The binder covers a mixed surface on a nucleotidyltransferase family protein from Hydrogenimonas: strands bearing acidic and aromatic side chains, flanked by hydrophobic patches on a helix and a loop. The binder is an antibody Fv, and each chain is numbered sequentially. All structures and binding effects here are computed estimates that await testing at the bench.

Target: MAYLKSIKPDLKKKGIVTIALFGSYAKGDTSVYSDIDIAIKKEREFLKRFSPYDYFSTLNALRNDLVRHFHRPVDIFDLDSASPIKNIIEKEMIDA

Starting Fv: VH: EVQLQQSGPELVKPGASVKVSCKASGYTFRYYLMYWVKQSHGKSLEWIGYIIPVYGLISYNQKFKGKATLTVDKSSSTAFMHLNSLTSEDSAVYYCARQRLAVSNRDGYWGQGTSVTVSS VL: DIVLTQSPASLAVSLGQRATISCKASQSVTDGVTSDLNWYQQKPGQPPKLLIYAAFLLQSAIPARFSGSGSGTDFTLNIHPVQEEDAATYYCQQSYGNTMTFGGGTKLEIK

In silico complex, binder last:
């Protein structure tokens, strides 16, 4: 959580306005080797400032940074996208 | 590395049922779809339905509601598809496939296929 | 249901040339930034193999001669330079929302 808070200013510069933890680490269940599960939201009208290539470049850099910091696999989910689990993620997540 | 291993070919009579298994080996992510696809000989691919095991969420193609039933056994990392009341139109190769739900990295692991032949 | 229409149904391309395959969706599969449009290659007796996801992202271990483009309803798979091993049937596939559909396929032959 503290690390996620520390990187929010840089993420905001790249159009990512929300970063949240969900899944087993958000629930405090770290007794298994599970992925770190991250939910994000983009700024409004993201495409005015950023291309789809910029988006995926930012996500890849974020994922790699978090893997290096936490030494665990990291999955990133976009709450602005169509997803069958969006509402479930929103109920479980903890905003940084 | 993830591998999806499906059960062997089935030769069955009209009116019978069949249960196809799909066992995952290697690292298994928590947030994924396991979905099933039908391919009749010489034809395109047709999705049957999917299951999201972590939440027990199931979605069927309307065409296959009542024909197919999807289940999963988490303890054995095995997905199952049950087809009932088989006719010759059900003769096809059936694939299981896995799709990671995360946007940061997608994968497209497919089983080797299970041939189902319905013969009178 | 979202219908995916591929064109052409088949094409023959000389070794080293460019193959271009179109996929048109009956409604948008783009939700702002991301397009849930994938491209698969299938050879006889084998399962489909993922080439391109999110319309343009190259799957791991897939050669860079494969590329994807497009958004909304119109998408393209490009193969350049075409090689002998590229003879196969190619499918587009969408997973927008809670549904999945496939295109009818495009058979590529090397002439």
């Amino acid at each position: 959580m503290a690390y996620l808070k520390s990187i929010k200013p840089d993420l905001k510069k790249k159009g990512i306005v929300t970063i949240a933890l969900f899944g087993s680490y958000a629930k405090g269940d770290t007794s298994v080797y599970s992925d770190i599960d991250i939910a994000i939201k983009k700024e409004r009208e993201f495409l005015k400032r950023f291309s789809p290539y910029d988006y995926f470049s930012t996500l890849n850099a974020l994922r790699n940074d978090l893997v290096r910091h936490f030494h665990r696999p990291v999955d990133i989910f976009d709450l602005d996208s169509a997803s069958p689990i969006k509402n479930i993620i929103e109920k479980e997540m903890i905003d940084a | 590395e993830v591998q999806l291993q499906q059960s062997g070919p089935e030769l069955v009579k009209p009116g019978a049922s069949v249960k196809v298994s799909c066992k995952a080996s290697g690292y298994t992510f928590r947030y994924y779809l396991m979905y099933w696809v039908k391919q009749s000989h010489g034809k395109s691919l047709e999705w049957i339905g999917y299951i999201i095991p972590v939440y027990g969420l199931i979605s069927y193609n309307q065409k296959f509601k009542g024909k197919a039933t999807l289940t999963v056994d988490k303890s054995s990392s095995t997905a199952f598809m049950h087809l009932n009341s088989l006719t010759s139109e059900d003769s096809a190769v059936y694939y299981c496939a896995r799709q990671r739900l995360a946007v940061s990295n997608r994968d497209g692991y497919w089983g080797q296929g299970t041939s189902v032949t319905v013969s009178s | 249901d979202i219908v995916l229409t591929q064109s052409p149904a088949s094409l023959a391309v000389s070794l080293g040339q460019r193959a271009t395959i179109s996929c048109k969706a009956s409604q948008s599969v783009t939700d702002g930034v991301t397009s849930d449009l994938n491209w698969y290659q299938q050879k006889p007796g084998q399962p489909p193999k993922l080439l391109i996801y999110a319309a343009f992202l190259l799957q791991s271990a897939i050669p860079a001669r494969f590329s994807g483009s497009g958004s909304g309803t119109d998408f393209t798979l490009n193969i350049h330079p075409v090689q002998e091993e590229d003879a196969a049937t190619y499918y587009c596939q969408q997973s927008y929302g809670n549904t999945m559909t496939f295109g009818g396929g495009t058979k590529l032959e090397i002439k």

At the outset, CDR-H3 hydrogen-bonded to the backbone of target I76, and heavy-chain R100 formed a salt bridge with target D75. The heavy chain also covered target F77, P84 and I85, while the light chain lay against the helix around target F56.

## Design 1

Heavy-chain F29L + A102G with light-chain L57F was predicted to reduce affinity. G102 gained a backbone hydrogen bond to target D75 but lacked the methyl that had met target F77, and the heavy-chain R100 salt bridge disappeared. L29 settled against target D35 and F57 reached target Y53, apparently too little compensation. The starting Fv remained the parent.

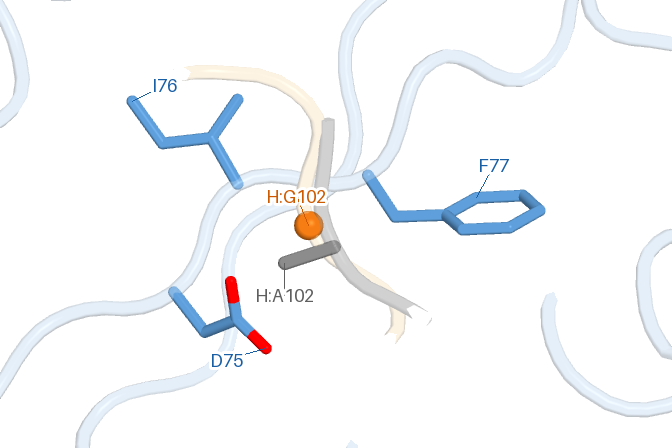
Heavy-chain A102G beside target D75, I76 and F77, with the old side chain gray, the new orange and the target blue. Here and below, any dashes link polar atoms that lie close in one sampled model; the description keeps to bonds found in a majority of the models.

## Design 2

With heavy-chain S104Y + light-chain L57P, the modelled grip was about the same, and neither swap was kept. Y104 spread across target F56, L59 and N60, but heavy-chain positions 103 and 104 both lost their hydrogen bonds to target I76, perhaps an even trade. P57 still touched target F56.

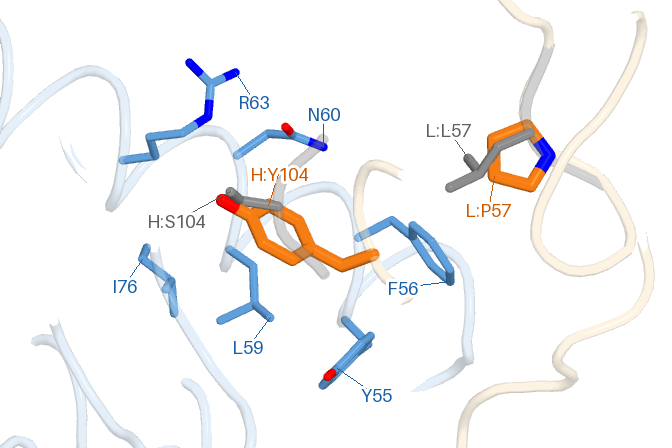
Heavy-chain S104Y + light-chain L57P near target F56, L59, N60 and I76, with the old binder overlaid on the new pose.

## Design 3

As for heavy-chain F29R + L101Y with light-chain L57F, predicted binding got worse. R29 formed salt bridges to target D35 and D75, and Y101 kept the leucine's partners. However, light-chain A54 and F56 came away from target F56, and light-chain D31 lost its hydrogen bond. Even favorable charge pairing did not rescue the combination.

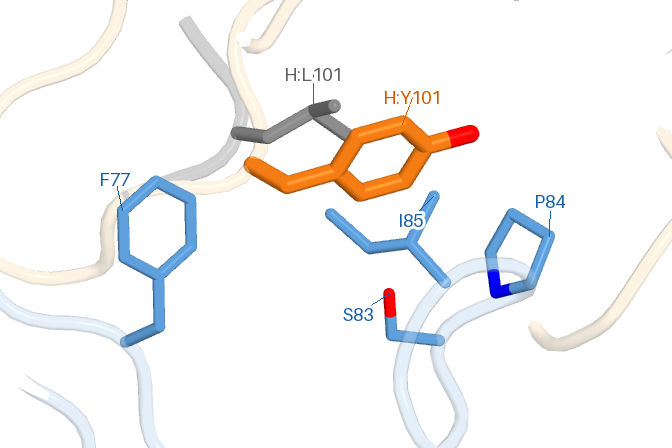
Heavy-chain L101Y beside target F77, P84 and I85.

## Design 4

Heavy-chain Y55S was computed to be affinity-reducing. The tyrosine had laid its ring against target I85 and I88 and hydrogen-bonded to E92; serine only grazed I88. Heavy-chain Y31 picked up the E92 bond but left target D37 and F77. Serine keeps a hydroxyl, so the ring's reach and surface were probably what mattered.

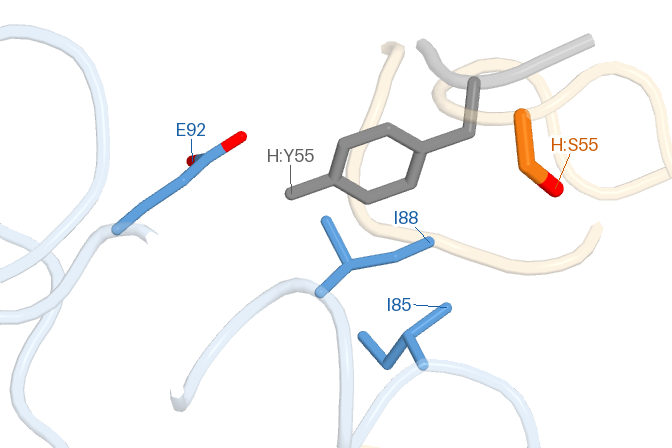
Heavy-chain Y55S beside target I85, I88 and E92.

## Design 5

With light-chain L57F alone, the predicted grip weakened. F57 still met target F56, but neighboring light-chain F56 lost both target Y53 and F56, suggesting that the added ring crowded it. This swap may therefore have contributed to the losses in designs 1 and 3.

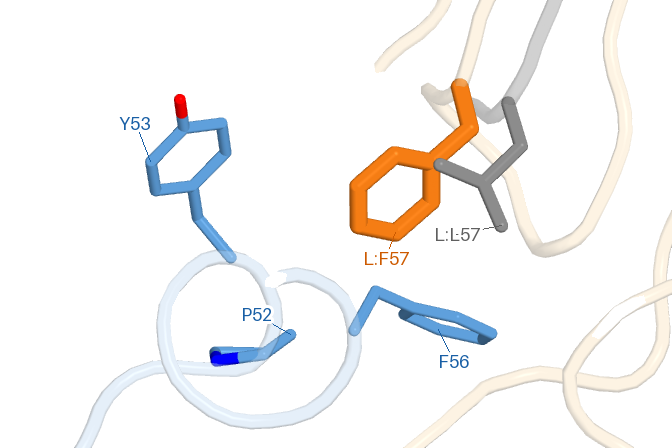
Light-chain L57F beside target P52, Y53 and F56.

## Design 6

For heavy-chain S104L + light-chain D31L, predicted binding improved, giving a new parent. L104 exchanged serine's hydrogen bonds for packing against target F56, L59, N60 and R63. Unlike in design 2, heavy-chain V103 kept its backbone bond to target I76, so leucine seemed to reach the helix without unseating the loop. L31 lost a hydrogen bond but lay against target S81 and A82. Neither swap was tested alone.

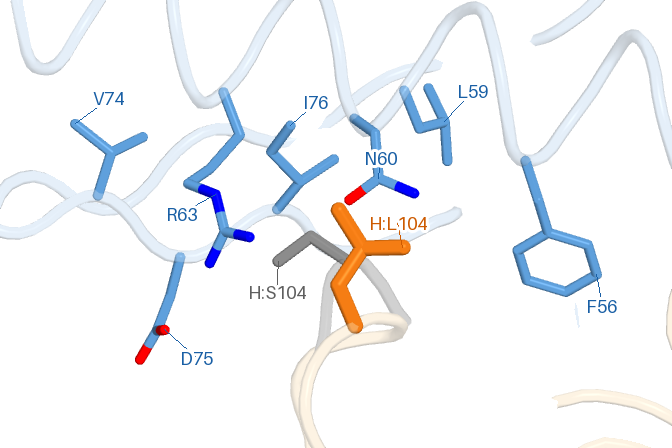
Heavy-chain S104L among target F56, L59, N60, R63 and I76.

## Design 7

Heavy-chain I52T + light-chain L31F lowered the computed affinity. The smaller, more polar T52 no longer held the hydrophobic target pair P84 and I85, while F31 kept target S81 but lost A82. Either loss could have been responsible.

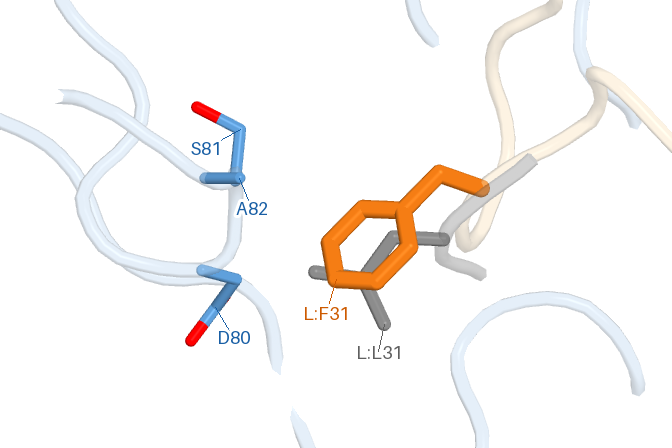
Light-chain L31F beside target D80, S81 and A82.

## Design 8

With light-chain T34V, the Fv was predicted to grip better and became the parent. Replacing a hydroxyl with a methyl shifted this residue's contacts from target Y55 to D78 and S81, and light-chain L31 gained target D80. With size nearly unchanged, the nonpolar group may have seated CDR-L1 more snugly.

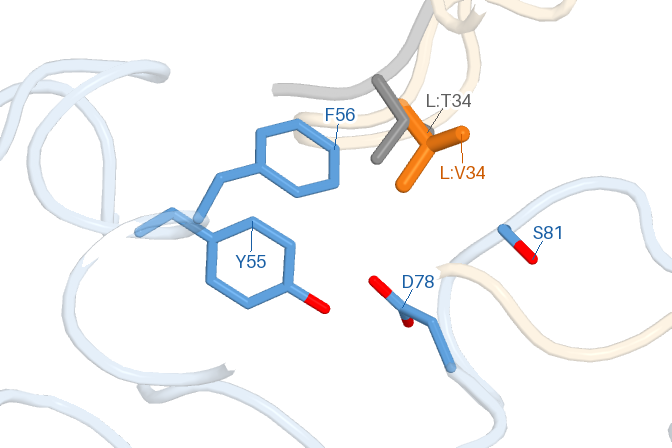
Light-chain T34V among target Y55, F56, D78 and S81.

## Design 9

Turning to heavy-chain F29S + V103I with light-chain V33G, modelled binding strengthened, and all three were carried forward. S29 replaced aromatic contact with two target aspartates by a hydrogen bond to one, D75. I103 extended to target L59 while preserving the backbone bond to I76.

G33 surrendered valine's broad packing, but light-chain G32 now hydrogen-bonded through its backbone to target K42. Light-chain V34 gained target F56, while the loop's contacts with target D78 and D80 lapsed. Glycine may have let the loop resettle, though no swap can be credited individually.

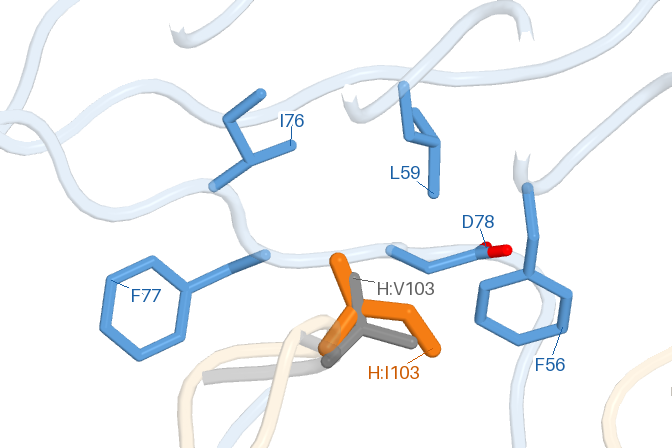
Heavy-chain V103I among target F56, L59, I76 and D78.

## Design 10

Heavy-chain R30Q + light-chain G32S was predicted to be affinity-neutral, leaving the parent in place. Q30 lost arginine's hydrogen bond to target S24, while S32 added one to target K42 and touched D80. The two effects may have cancelled.

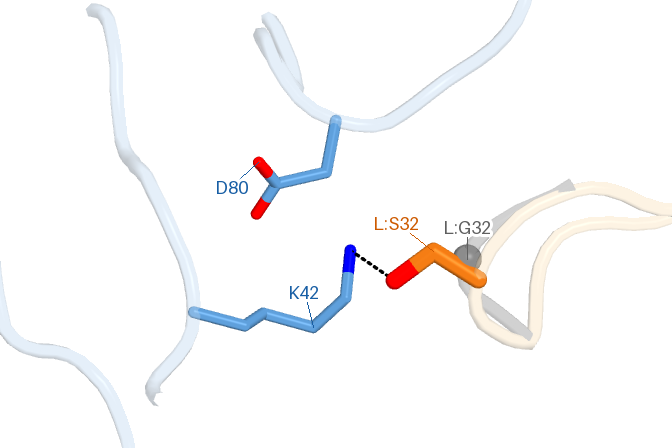
Light-chain G32S beside target K42 and D80.

## Design 11

With light-chain D36H, the expected grip hardly changed, and the swap was not retained. Aspartate had only brushed target A82, whereas histidine rested on it and hydrogen-bonded to its backbone. The contacts do not explain why this brought no gain.

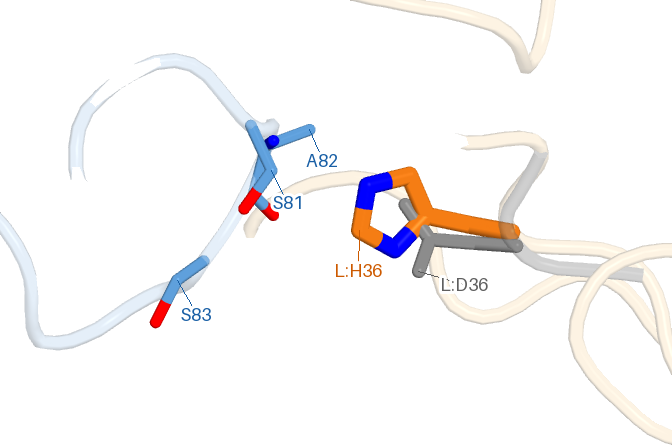
Light-chain D36H beside target S81, A82 and S83.

## Design 12

For heavy-chain Y31H, predicted binding stayed where it was, as did the parent. Histidine preserved the ring contacts with target F22, D37 and F77 and added a hydrogen bond to D37. Heavy-chain Y55 meanwhile let go of target E92, possibly offsetting that bond.

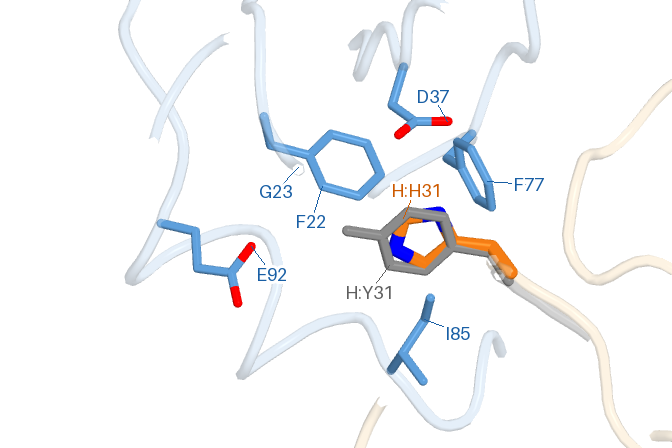
Heavy-chain Y31H among target F22, D37, F77 and E92.

## Design 13

Light-chain S95D was neutral for computed affinity and was set aside. Neither residue engaged the target consistently, which probably explains the indifference. Elsewhere, heavy-chain L57 gained target I88 and heavy-chain L101 lost target F77.

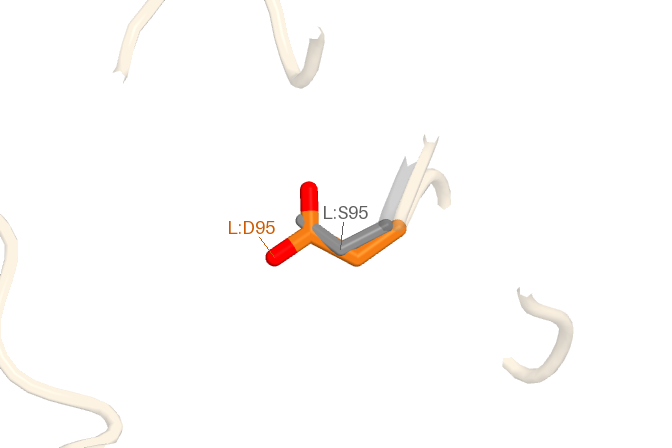
Light-chain S95D, with no target residue near enough to draw.

## Design 14

With light-chain L31G + Y96S, the modelled grip loosened. L31 had covered target S81 and A82, and Y96 had leaned on A82; their small replacements scarcely reached that loop. Light-chain V34 also lost target S81, and heavy-chain L101 lost target P84, suggesting that bulk here supported neighboring contacts too.

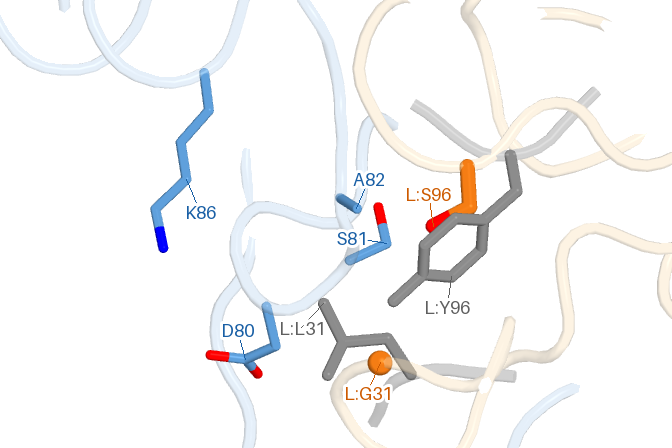
Light-chain L31G + Y96S near target D80, S81, A82 and K86.

## Design 15

As for light-chain L57P alone, predicted binding held level, and the parent stood. Proline met target F56 as leucine had, although light-chain V34 lost its contact with that ring. A compact nonpolar residue seemed sufficient.

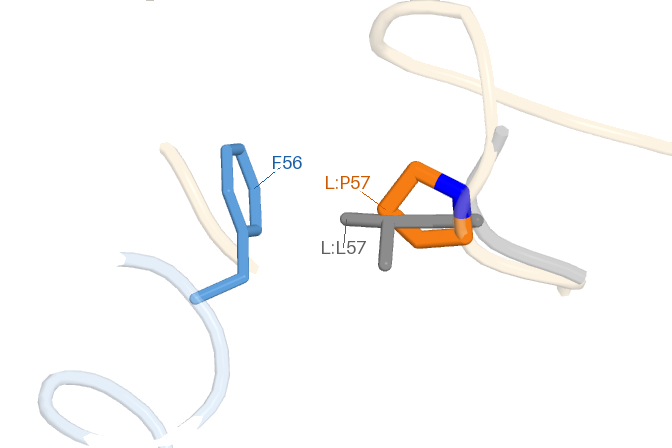
Light-chain L57P beside target F56.

## Design 16

Light-chain L57I was computed to be affinity-neutral and was not adopted. Isoleucine also kept contact with target F56, while light-chain V34 again lost it. Position 57 appeared to accept several aliphatic shapes more readily than a phenyl ring.

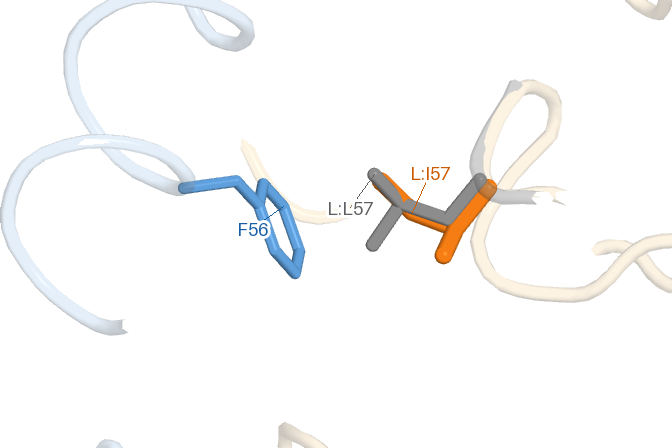
Light-chain L57I beside target F56.

## Design 17

With heavy-chain Y50N + light-chain V34P, the Fv was predicted to grip less well. Y50 had only skimmed target P84, and N50 made no lasting contact. Heavy-chain I52 and L101 both lost P84, though heavy-chain L57 picked it up, so the tyrosine may have braced its neighbors. P34 traded target S81 for Y55, and heavy-chain I103 lost target F56. The two swaps' effects cannot be separated.

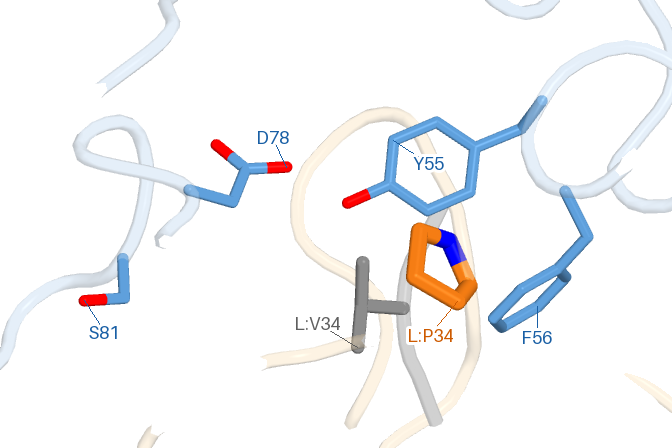
Light-chain V34P among target Y55, F56, D78 and S81.

## What the predictions favor

Design 9 was the best overall, with far better predicted binding than the start and a confidently modelled interface. It carried heavy-chain F29S + V103I + S104L and light-chain D31L + V33G + T34V.

Final Fv: VH: EVQLQQSGPELVKPGASVKVSCKASGYTSRYYLMYWVKQSHGKSLEWIGYIIPVYGLISYNQKFKGKATLTVDKSSSTAFMHLNSLTSEDSAVYYCARQRLAILNRDGYWGQGTSVTVSS VL: DIVLTQSPASLAVSLGQRATISCKASQSVTLGGVSDLNWYQQKPGQPPKLLIYAAFLLQSAIPARFSGSGSGTDFTLNIHPVQEEDAATYYCQQSYGNTMTFGGGTKLEIK

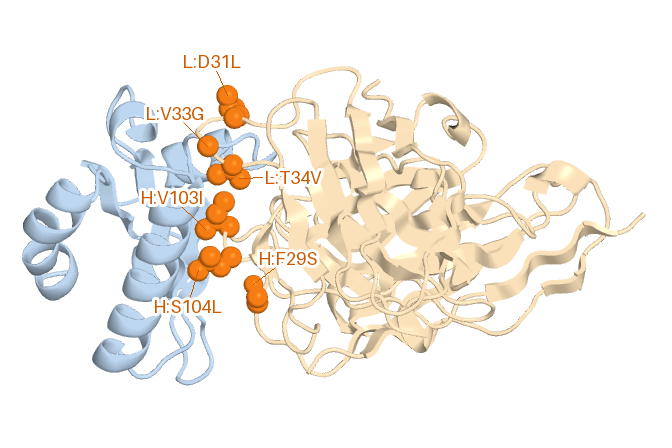
The final complex, with the target pale blue, the binder pale orange and side chains that differ from the start as orange spheres.

The predictions favor aliphatic residues at heavy-chain 103 and 104 that reach target F56 and L59 while preserving the backbone bond to I76. Around target F77, P84, I85 and I88, they favor heavy-chain I52, Y55, L101 and A102, with tyrosine or histidine at 31. Heavy-chain R100 and S29 supply polar partners for the acidic patch.

On the light chain, they favor leucine at 31 and valine at 34 against target S81, tyrosine at 96 against target A82, and an aliphatic residue at 57 beside the binder's own F56. The clearest things to avoid are phenylalanine at light-chain 57 and serine at heavy-chain 55. Combined swaps also argue, less directly, against trimming the side chains that surround the target loop from S81 to I85.